Reading a nanobody interface on a DinB-like protein

A cysteine, the only one in the target, sits in a helix at the binding site, among histidines, aromatic rings and acidic side chains. The target is a DinB-like domain-containing protein from unclassified Acidobacteriota, possibly a single domain of it, and the binder is a nanobody. All structures and binding outcomes here come from computer prediction, not from measurement.

Target sequence: MKRKPTTRRKAVPKKDPHRALRQQLAKLLDWQDAHLDFDAVVRDWPAALRGAQSPGAPHTPWQLLEHMRICQWDILDFSRNSAYRELEFSAYWPPTEAPPSEKAWEESLRAFRRDLEAMKKLVANPKTDVFARIPWGSGQTVLREALLAADHNAYHLGQVLLVRRLQGAWPRA

Starting nanobody: QVQLQESGGGLVQAGGSLRLSCAASGSLSWPSFMGWYRQAPGKQREFVAISGPRGPKYAGSVKGRFTISRDNAKNTVYLQMNSLEPEDTAVYYCNVKDELDEYWGQGTQVTVSA

Predicted complex (target, then binder):
Amino acid sequence: MKRKPTTRRKAVPKKDPHRALRQQLAKLLDWQDAHLDFDAVVRDWPAALRGAQSPGAPHTPWQLLEHMRICQWDILDFSRNSAYRELEFSAYWPPTEAPPSEKAWEESLRAFRRDLEAMKKLVANPKTDVFARIPWGSGQTVLREALLAADHNAYHLGQVLLVRRLQGAWPRA
Amino acid sequence: QVQLQESGGGLVQAGGSLRLSCAASGSLSWPSFMGWYRQAPGKQREFVAISGPRGPKYAGSVKGRFTISRDNAKNTVYLQMNSLEPEDTAVYYCNVKDELDEYWGQGTQVTVSA
Repeated sequence: MKRKPTTRRKAVPKKDPHRALRQQLAKLLDWQDAHLDFDAVVRDWPAALRGAQSPGAPHTPWQLLEHMRICQWDILDFSRNSAYRELEFSAYWPPTEAPPSEKAWEESLRAFRRDLEAMKKLVANPKTDVFARIPWGSGQTVLREALLAADHNAYHLGQVLLVRRLQGAWPRA
Repeated sequence: QVQLQESGGGLVQAGGSLRLSCAASGSLSWPSFMGWYRQAPGKQREFVAISGPRGPKYAGSVKGRFTISRDNAKNTVYLQMNSLEPEDTAVYYCNVKDELDEYWGQGTQVTVSA
């Protein structure tokens, strides 16, 4: 007596209606279609020029790059840390015009890259509700914070690139 | 260049209310902080309230009585001051900080009579 095979419906995976948005947010954070990325702009910056003032620019390369790192870290921390504490204004900027050491320069760049990857992973994770308000905020969403990080990074990276070119420190082909 | 225009000060009886406004005439970059400090005669300038990138913070002496709010479309910050006390008498200075610079208003007098 042959037993009929039991057909079992496979569970239909839940659709992620925001997959395309998550992918675009992650891509926007290190976007290469519109401008150079962070690493392309900062690679092999001559040490003597990292703290040099440029005419008409209110900030040195170190000040801009460390400001970018601090702001990105703050955005990431705010987005995922329930113990988040807001920085005082002065803490968004380094205290000196130049990096205090080669180690400080390299650690700043490394931390920026690390936090950028963490932000990309946060927005790409399907468990992240990018539209939900961050509970310890005042109405901000993870979506808003990701857009802010991308916008702020691109704005300052353009300044950094221009300052580097004006210094004559842009690598030749 | 950002310029600040303050308004809303004046004379009020104890227990009364005033609303201060401070409008910034230029664009502010992120992060930006908009708020108020005050200075009574013979005293140091002291923090009152600030609307930072993540929301409002208040000095302990005004918490519960003062409310800071911000209209980003108008680049304007407001301080609603309720239950005013004679000790609130001071010149109130608008303070705005963005990622490039810090700006101060010229000050507006608030006088609270007994």

Numbering is sequential along each chain, with no antibody scheme. At the start, the binder's CDR1 places Trp30 against the target's helices, with Pro31 and Phe33 on target Tyr92. In CDR2, binder Arg54 pairs with target Asp74 and Glu145, while CDR3 reaches target Phe89, Trp93 and His156. Each design is compared with the reference, the best design so far. Swaps are always in the binder, and the partners they contact belong to the target.

Design 1. Gly55Asn ranks higher than the start and becomes the reference. This CDR2 glycine only brushes Glu86 and Ser138. Asparagine extends that light contact to Tyr84, Trp136 and Gly137. A small polar side chain plausibly suits these loops, though no firm new interaction explains the gain.

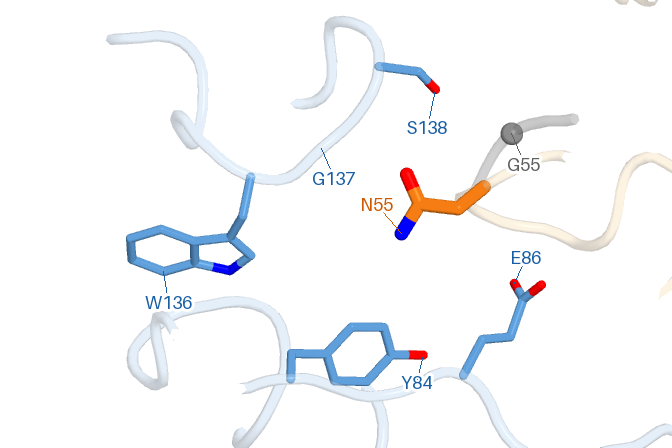
Gly55Asn beside target Tyr84, Glu86 and Trp136 to Ser138, with the old side chain gray, the new one orange and target residues blue. Each close-up shows one of several predicted models, with close polar atoms joined by dashes; the description keeps to bonds found in a majority of the models.

Design 2. Arg54Pro + Asp98Glu ranks far lower, with no reliable binding pose. Arg54 normally forms salt bridges to Asp74 and Glu145, lies against Phe78 and Tyr84, and makes backbone hydrogen bonds to Glu86 and Ser138. Proline lacks both its charge and its backbone NH. Asp98 in CDR3 merely grazes Phe89, so position 54 is the likelier cause.

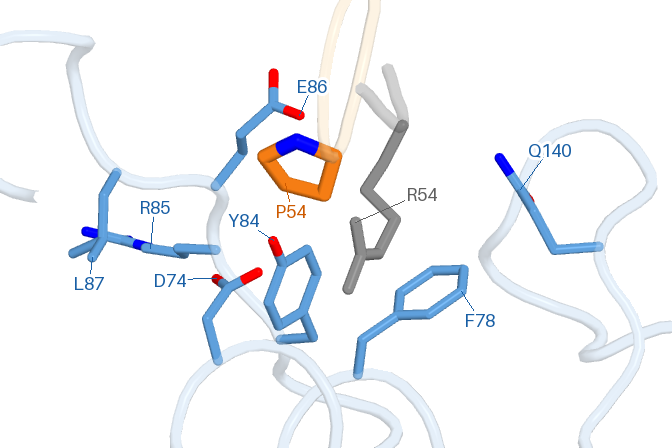
Arg54Pro overlaid on the earlier pose, near target Asp74, Phe78, Tyr84 and Glu86.

Design 3. Trp30Arg is predicted to be very harmful, and the binder finds no convincing placement. The tryptophan rests on Cys71, Ile75, Leu148 and His152, with a backbone hydrogen bond to His152. This largely nonpolar patch probably favors a broad ring over a flexible, charged chain.

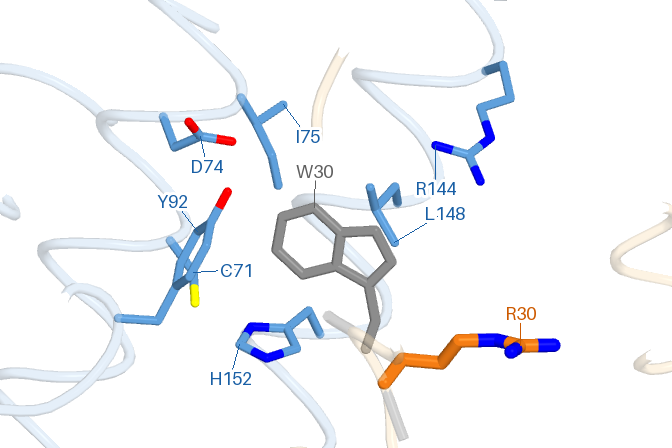
Trp30Arg overlaid on the earlier pose, among target Cys71, Ile75, Leu148 and His152.

Design 4. Arg54Trp + Asn55Trp ranks far below the reference and leaves the pose uncertain. Tryptophan cannot replace the arginine's salt bridges, and another bulky ring next door may crowd the loops that Asn55 lightly touches. The two effects cannot be separated.

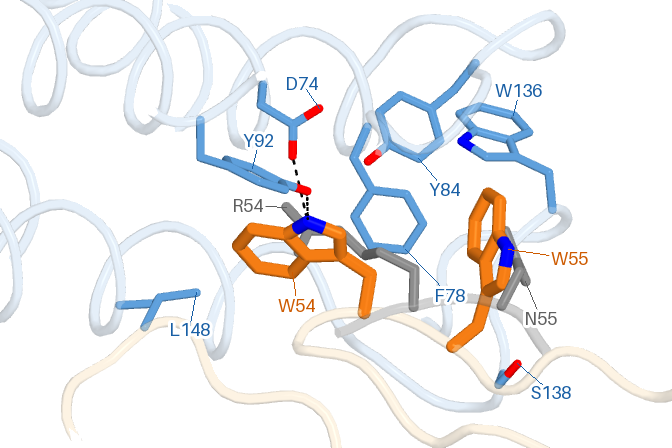
Arg54Trp + Asn55Trp near target Asp74, Phe78, Tyr84 and Trp136.

Design 5. With Arg54Ser + Glu99Gln, the design ranks much lower, again without a trustworthy pose. Serine is short and uncharged, a poor match for Asp74 and Glu145. Glutamine keeps the shape of Glu99, which lies on Trp93 from CDR3, but removes its charge. Losing the arginine seems the larger change.

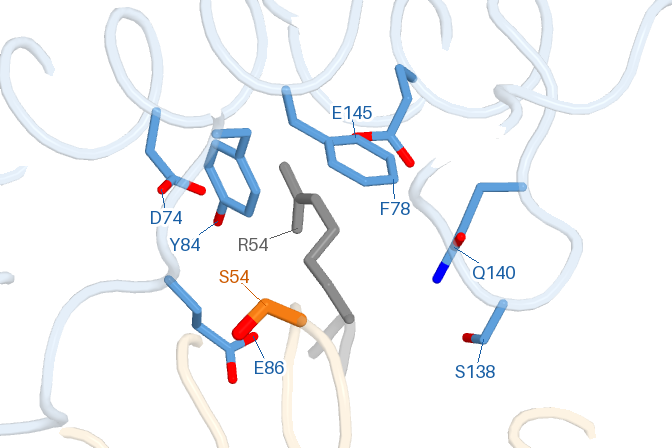
Arg54Ser overlaid on the earlier pose, near target Asp74, Phe78, Tyr84 and Glu145.

Design 6. Pro31Leu is predicted to be harmless, ranking about level with the reference, and is not kept. Leucine leans on Tyr92 just as proline does. Elsewhere, binder Lys57 gains a hydrogen bond to the Glu86 backbone and binder Leu100 meets His59, while binder Arg54 loses its packing on Glu86. These shifts apparently balance.

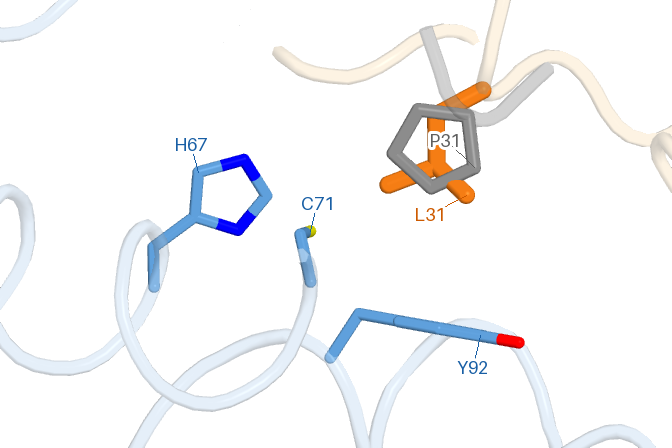
Pro31Leu beside target His67, Cys71 and Tyr92.

Design 7. Pro31Met + Asn55His ranks lower. Methionine adds Cys71 to the Tyr92 contact, and histidine settles against Tyr84, with hydrogen bonds involving Glu86 and the Trp136 backbone. Binder Arg54 gains a hydrogen bond to Tyr84 but stops packing on Glu86. The mostly richer contacts do not explain the decline.

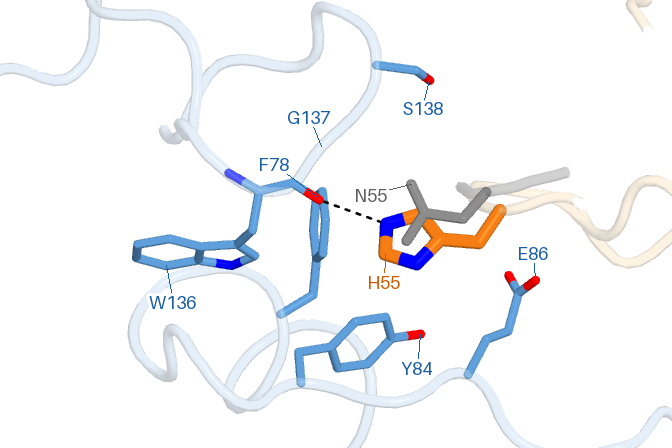
Asn55His among target Tyr84, Glu86 and Trp136.

Design 8. Pro53Met + Leu100Asn is predicted to be helpful, and both swaps enter the reference. In CDR2, Pro53 lies against Glu86 and makes a backbone hydrogen bond to Gln140. Methionine keeps that bond and trades the packing for a backbone bond to Glu86, perhaps because it has the NH that proline lacks. In CDR3, Leu100 skims Pro58, whereas asparagine has no lasting partner. Either swap could contribute.

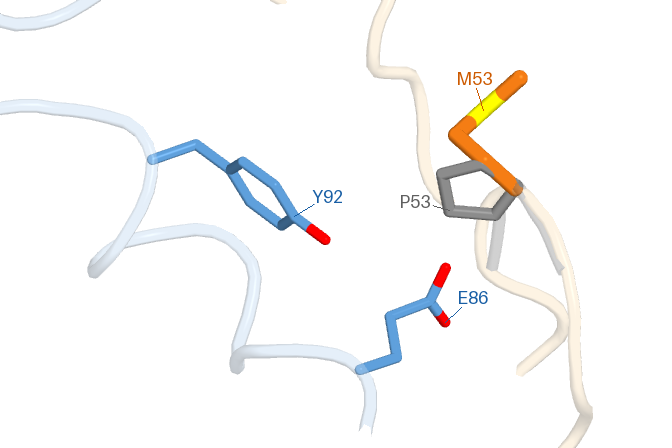
Pro53Met with target Glu86 and Tyr92.

Design 9. Trp30Leu + Arg54Asn ranks far lower, and no dependable pose emerges. Leucine is nonpolar but offers the helical patch less surface than tryptophan, while asparagine cannot form salt bridges with Asp74 and Glu145. Both losses may matter.

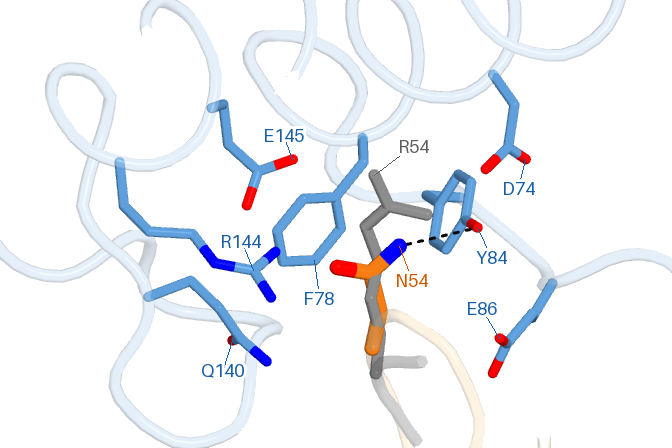
Arg54Asn near target Asp74, Phe78, Tyr84 and Glu145.

Design 10. Gly52Arg + Glu99Asp ranks higher and becomes the reference. Where the CDR2 glycine hardly reaches Glu86, arginine lies along it and forms a salt bridge. Aspartate preserves the Trp93 packing and the backbone hydrogen bond to His59 that Glu99 makes. Binder Asn55 gains a backbone bond to Glu86, while binder Phe33 loses contact with it. The new charge pair is the likeliest source of the gain, though the swaps come together.

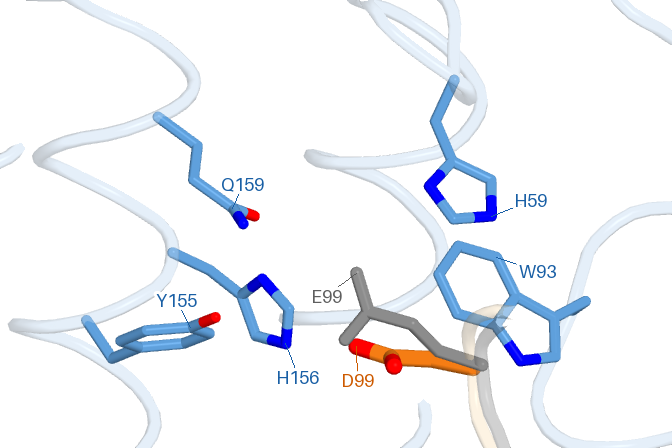
Glu99Asp near target His59, Trp93 and His156.

Design 11. Trp30Lys is predicted to be strongly harmful. Lysine holds none of the tryptophan's contacts with Cys71, Ile75, Leu148 or His152. The loss spreads: binder Pro31 leaves His67 and Tyr92, and binder Met53 loses its bond to Gln140. As with arginine, a charged chain seems unable to anchor CDR1 here.

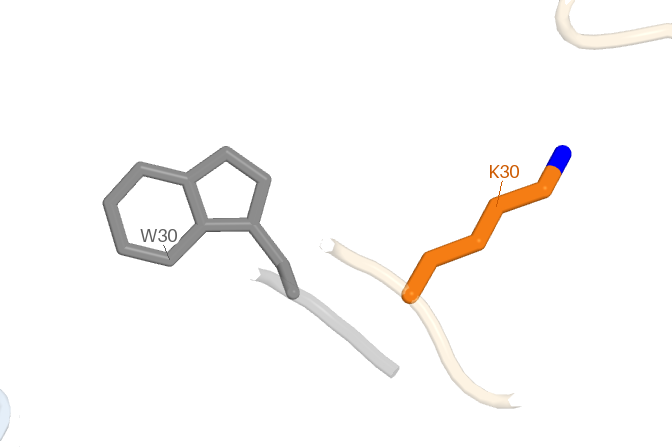
Trp30Lys with the old binder overlaid on the new pose, and no target residue near enough to draw.

Design 12. Arg54Tyr + Asp99Ser ranks lower. The binder adopts a different pose, with Tyr54 against Glu88, Ser90 and Ala91, away from the arginine's acidic partners. Ser99 abandons His59 and Trp93 for Arg69, Trp73 and Arg114. Removing both charges may leave too little to hold the original arrangement.

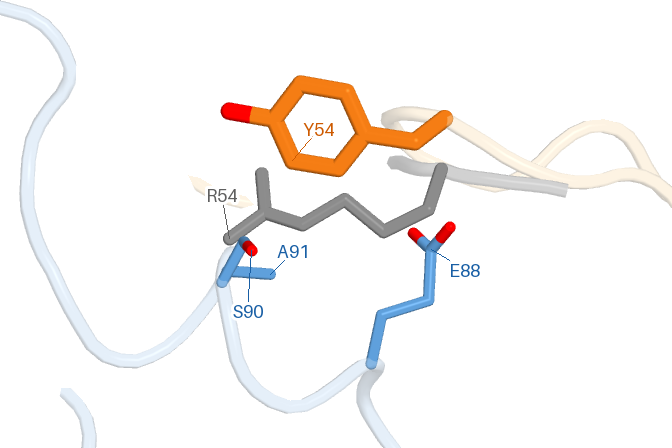
Arg54Tyr with the old binder overlaid on the new pose, beside target Glu88, Ser90 and Ala91.

Design 13. On its own, Arg52His ranks far lower. Histidine still touches Glu86, but a hydrogen bond replaces the salt bridge. Binder Met53 loses its bond to Gln140, and new bonds from binder Asp99 to His67 and His156 do not compensate. Being shorter and mostly neutral, histidine probably complements the glutamate poorly.

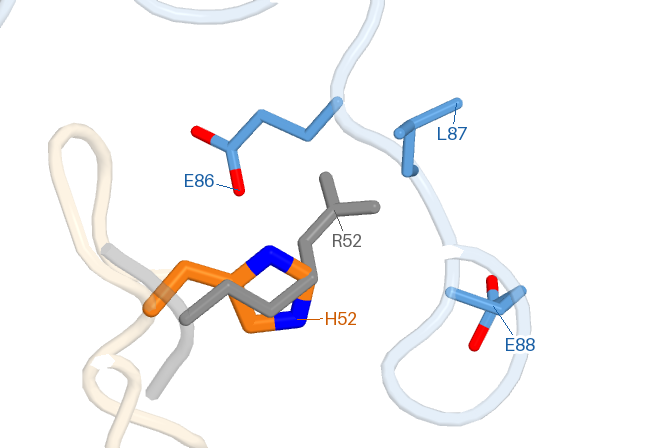
Arg52His beside target Glu86, Leu87 and Glu88.

Design 14. Phe33Val + Asp99Ser is predicted to be very harmful, with no credible pose. Phe33 in CDR1 spans Glu88, Phe89 and Tyr92, a surface that valine is probably too small to cover. Serine also replaces the aspartate lying on Trp93, so the blame cannot be assigned to either swap.

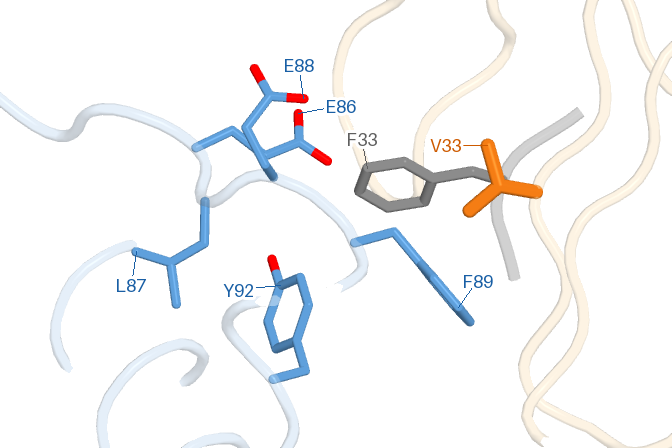
Phe33Val near target Glu88, Phe89 and Tyr92.

Design 15. Pro31Ile ranks far below the reference. Isoleucine keeps Tyr92 but exchanges His67 for Phe89. Backbone hydrogen bonds vanish between binder Trp30 and His152, binder Met53 and Gln140, and binder Asp99 and His59. Since leucine is tolerated in an earlier reference, isoleucine's branching close to the backbone may be what disturbs the loop.

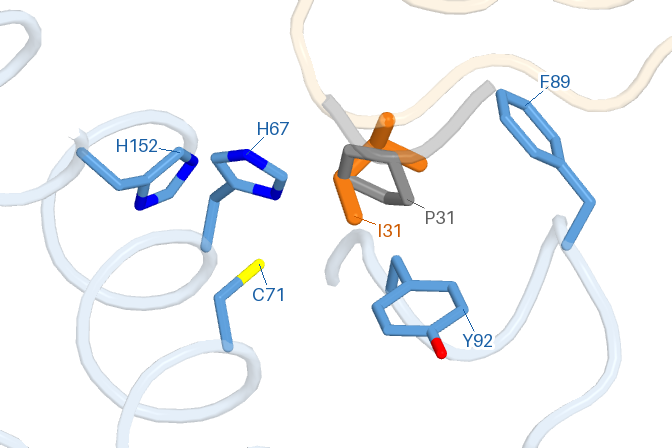
Pro31Ile among target His67, Cys71, Phe89 and Tyr92.

Design 16. Pro31Ile + Arg52Lys also ranks much lower. Isoleucine now touches His67, Cys71, Phe89 and Tyr92, yet the backbone bonds of binder Trp30 to His152 and binder Met53 to Gln140 are again missing. Lysine stays against Glu86 but forms its salt bridge with Glu88, which binder Lys57 gives up. Isoleucine alone is already harmful, so lysine's own effect is unclear.

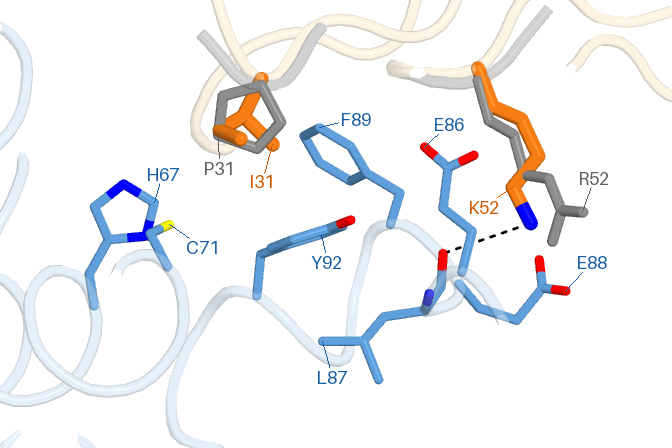
Pro31Ile + Arg52Lys with target His67, Cys71, Glu86, Glu88, Phe89 and Tyr92.

Design 17. Arg52Asn is predicted to be strongly harmful. Like histidine, asparagine touches Glu86 and hydrogen-bonds to it without a salt bridge. Binder Arg54 again gains a bond to Tyr84 and loses its packing on Glu86. Together, the two swaps suggest that polarity alone cannot replace arginine's charge and reach.

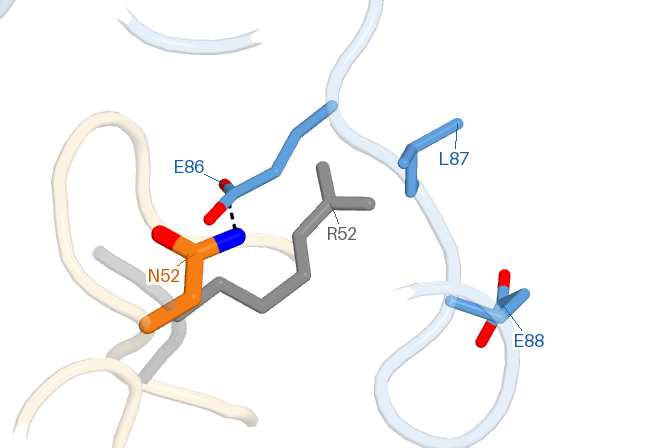
Arg52Asn beside target Glu86, Leu87 and Glu88.

The best overall is design 10, carrying Gly52Arg + Pro53Met + Gly55Asn + Glu99Asp + Leu100Asn. It ranks far higher than the start, and its interface is predicted with confidence.

Final nanobody: QVQLQESGGGLVQAGGSLRLSCAASGSLSWPSFMGWYRQAPGKQREFVAISRMRNPKYAGSVKGRFTISRDNAKNTVYLQMNSLEPEDTAVYYCNVKDDNDEYWGQGTQVTVSA

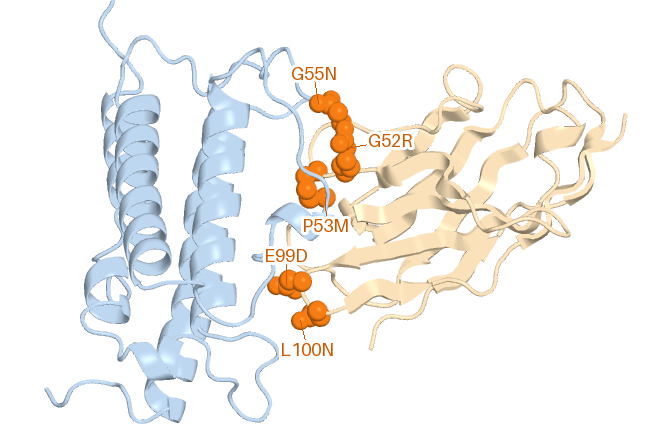
The final complex, with the target pale blue, the binder pale orange and side chains that differ from the start as orange spheres.

On this target, the predictions favor an aromatic anchor beside a positively charged CDR2. Binder Trp30 covers the helical patch of Cys71, Ile75, Leu148 and His152. Pro31 and Phe33 continue that nonpolar face toward target Tyr92, although Phe33 is never tested alone. Binder Arg52 pairs with Glu86, and Arg54 with Asp74 and Glu145. Every design lacking Arg54 ranks lower, though each carries a second swap. Binder Met53 and Asn55 add hydrogen bonds that run through the backbone, while Lys57 pairs with Glu88. In CDR3, Lys97 rests on Phe89, and an acidic residue at 99 fits against Trp93.

The predictions argue against a positive charge at binder position 30, isoleucine at 31, and neutral replacements for either arginine. They favor preserving the charge pairs and backbone hydrogen bonds over simply adding contacts.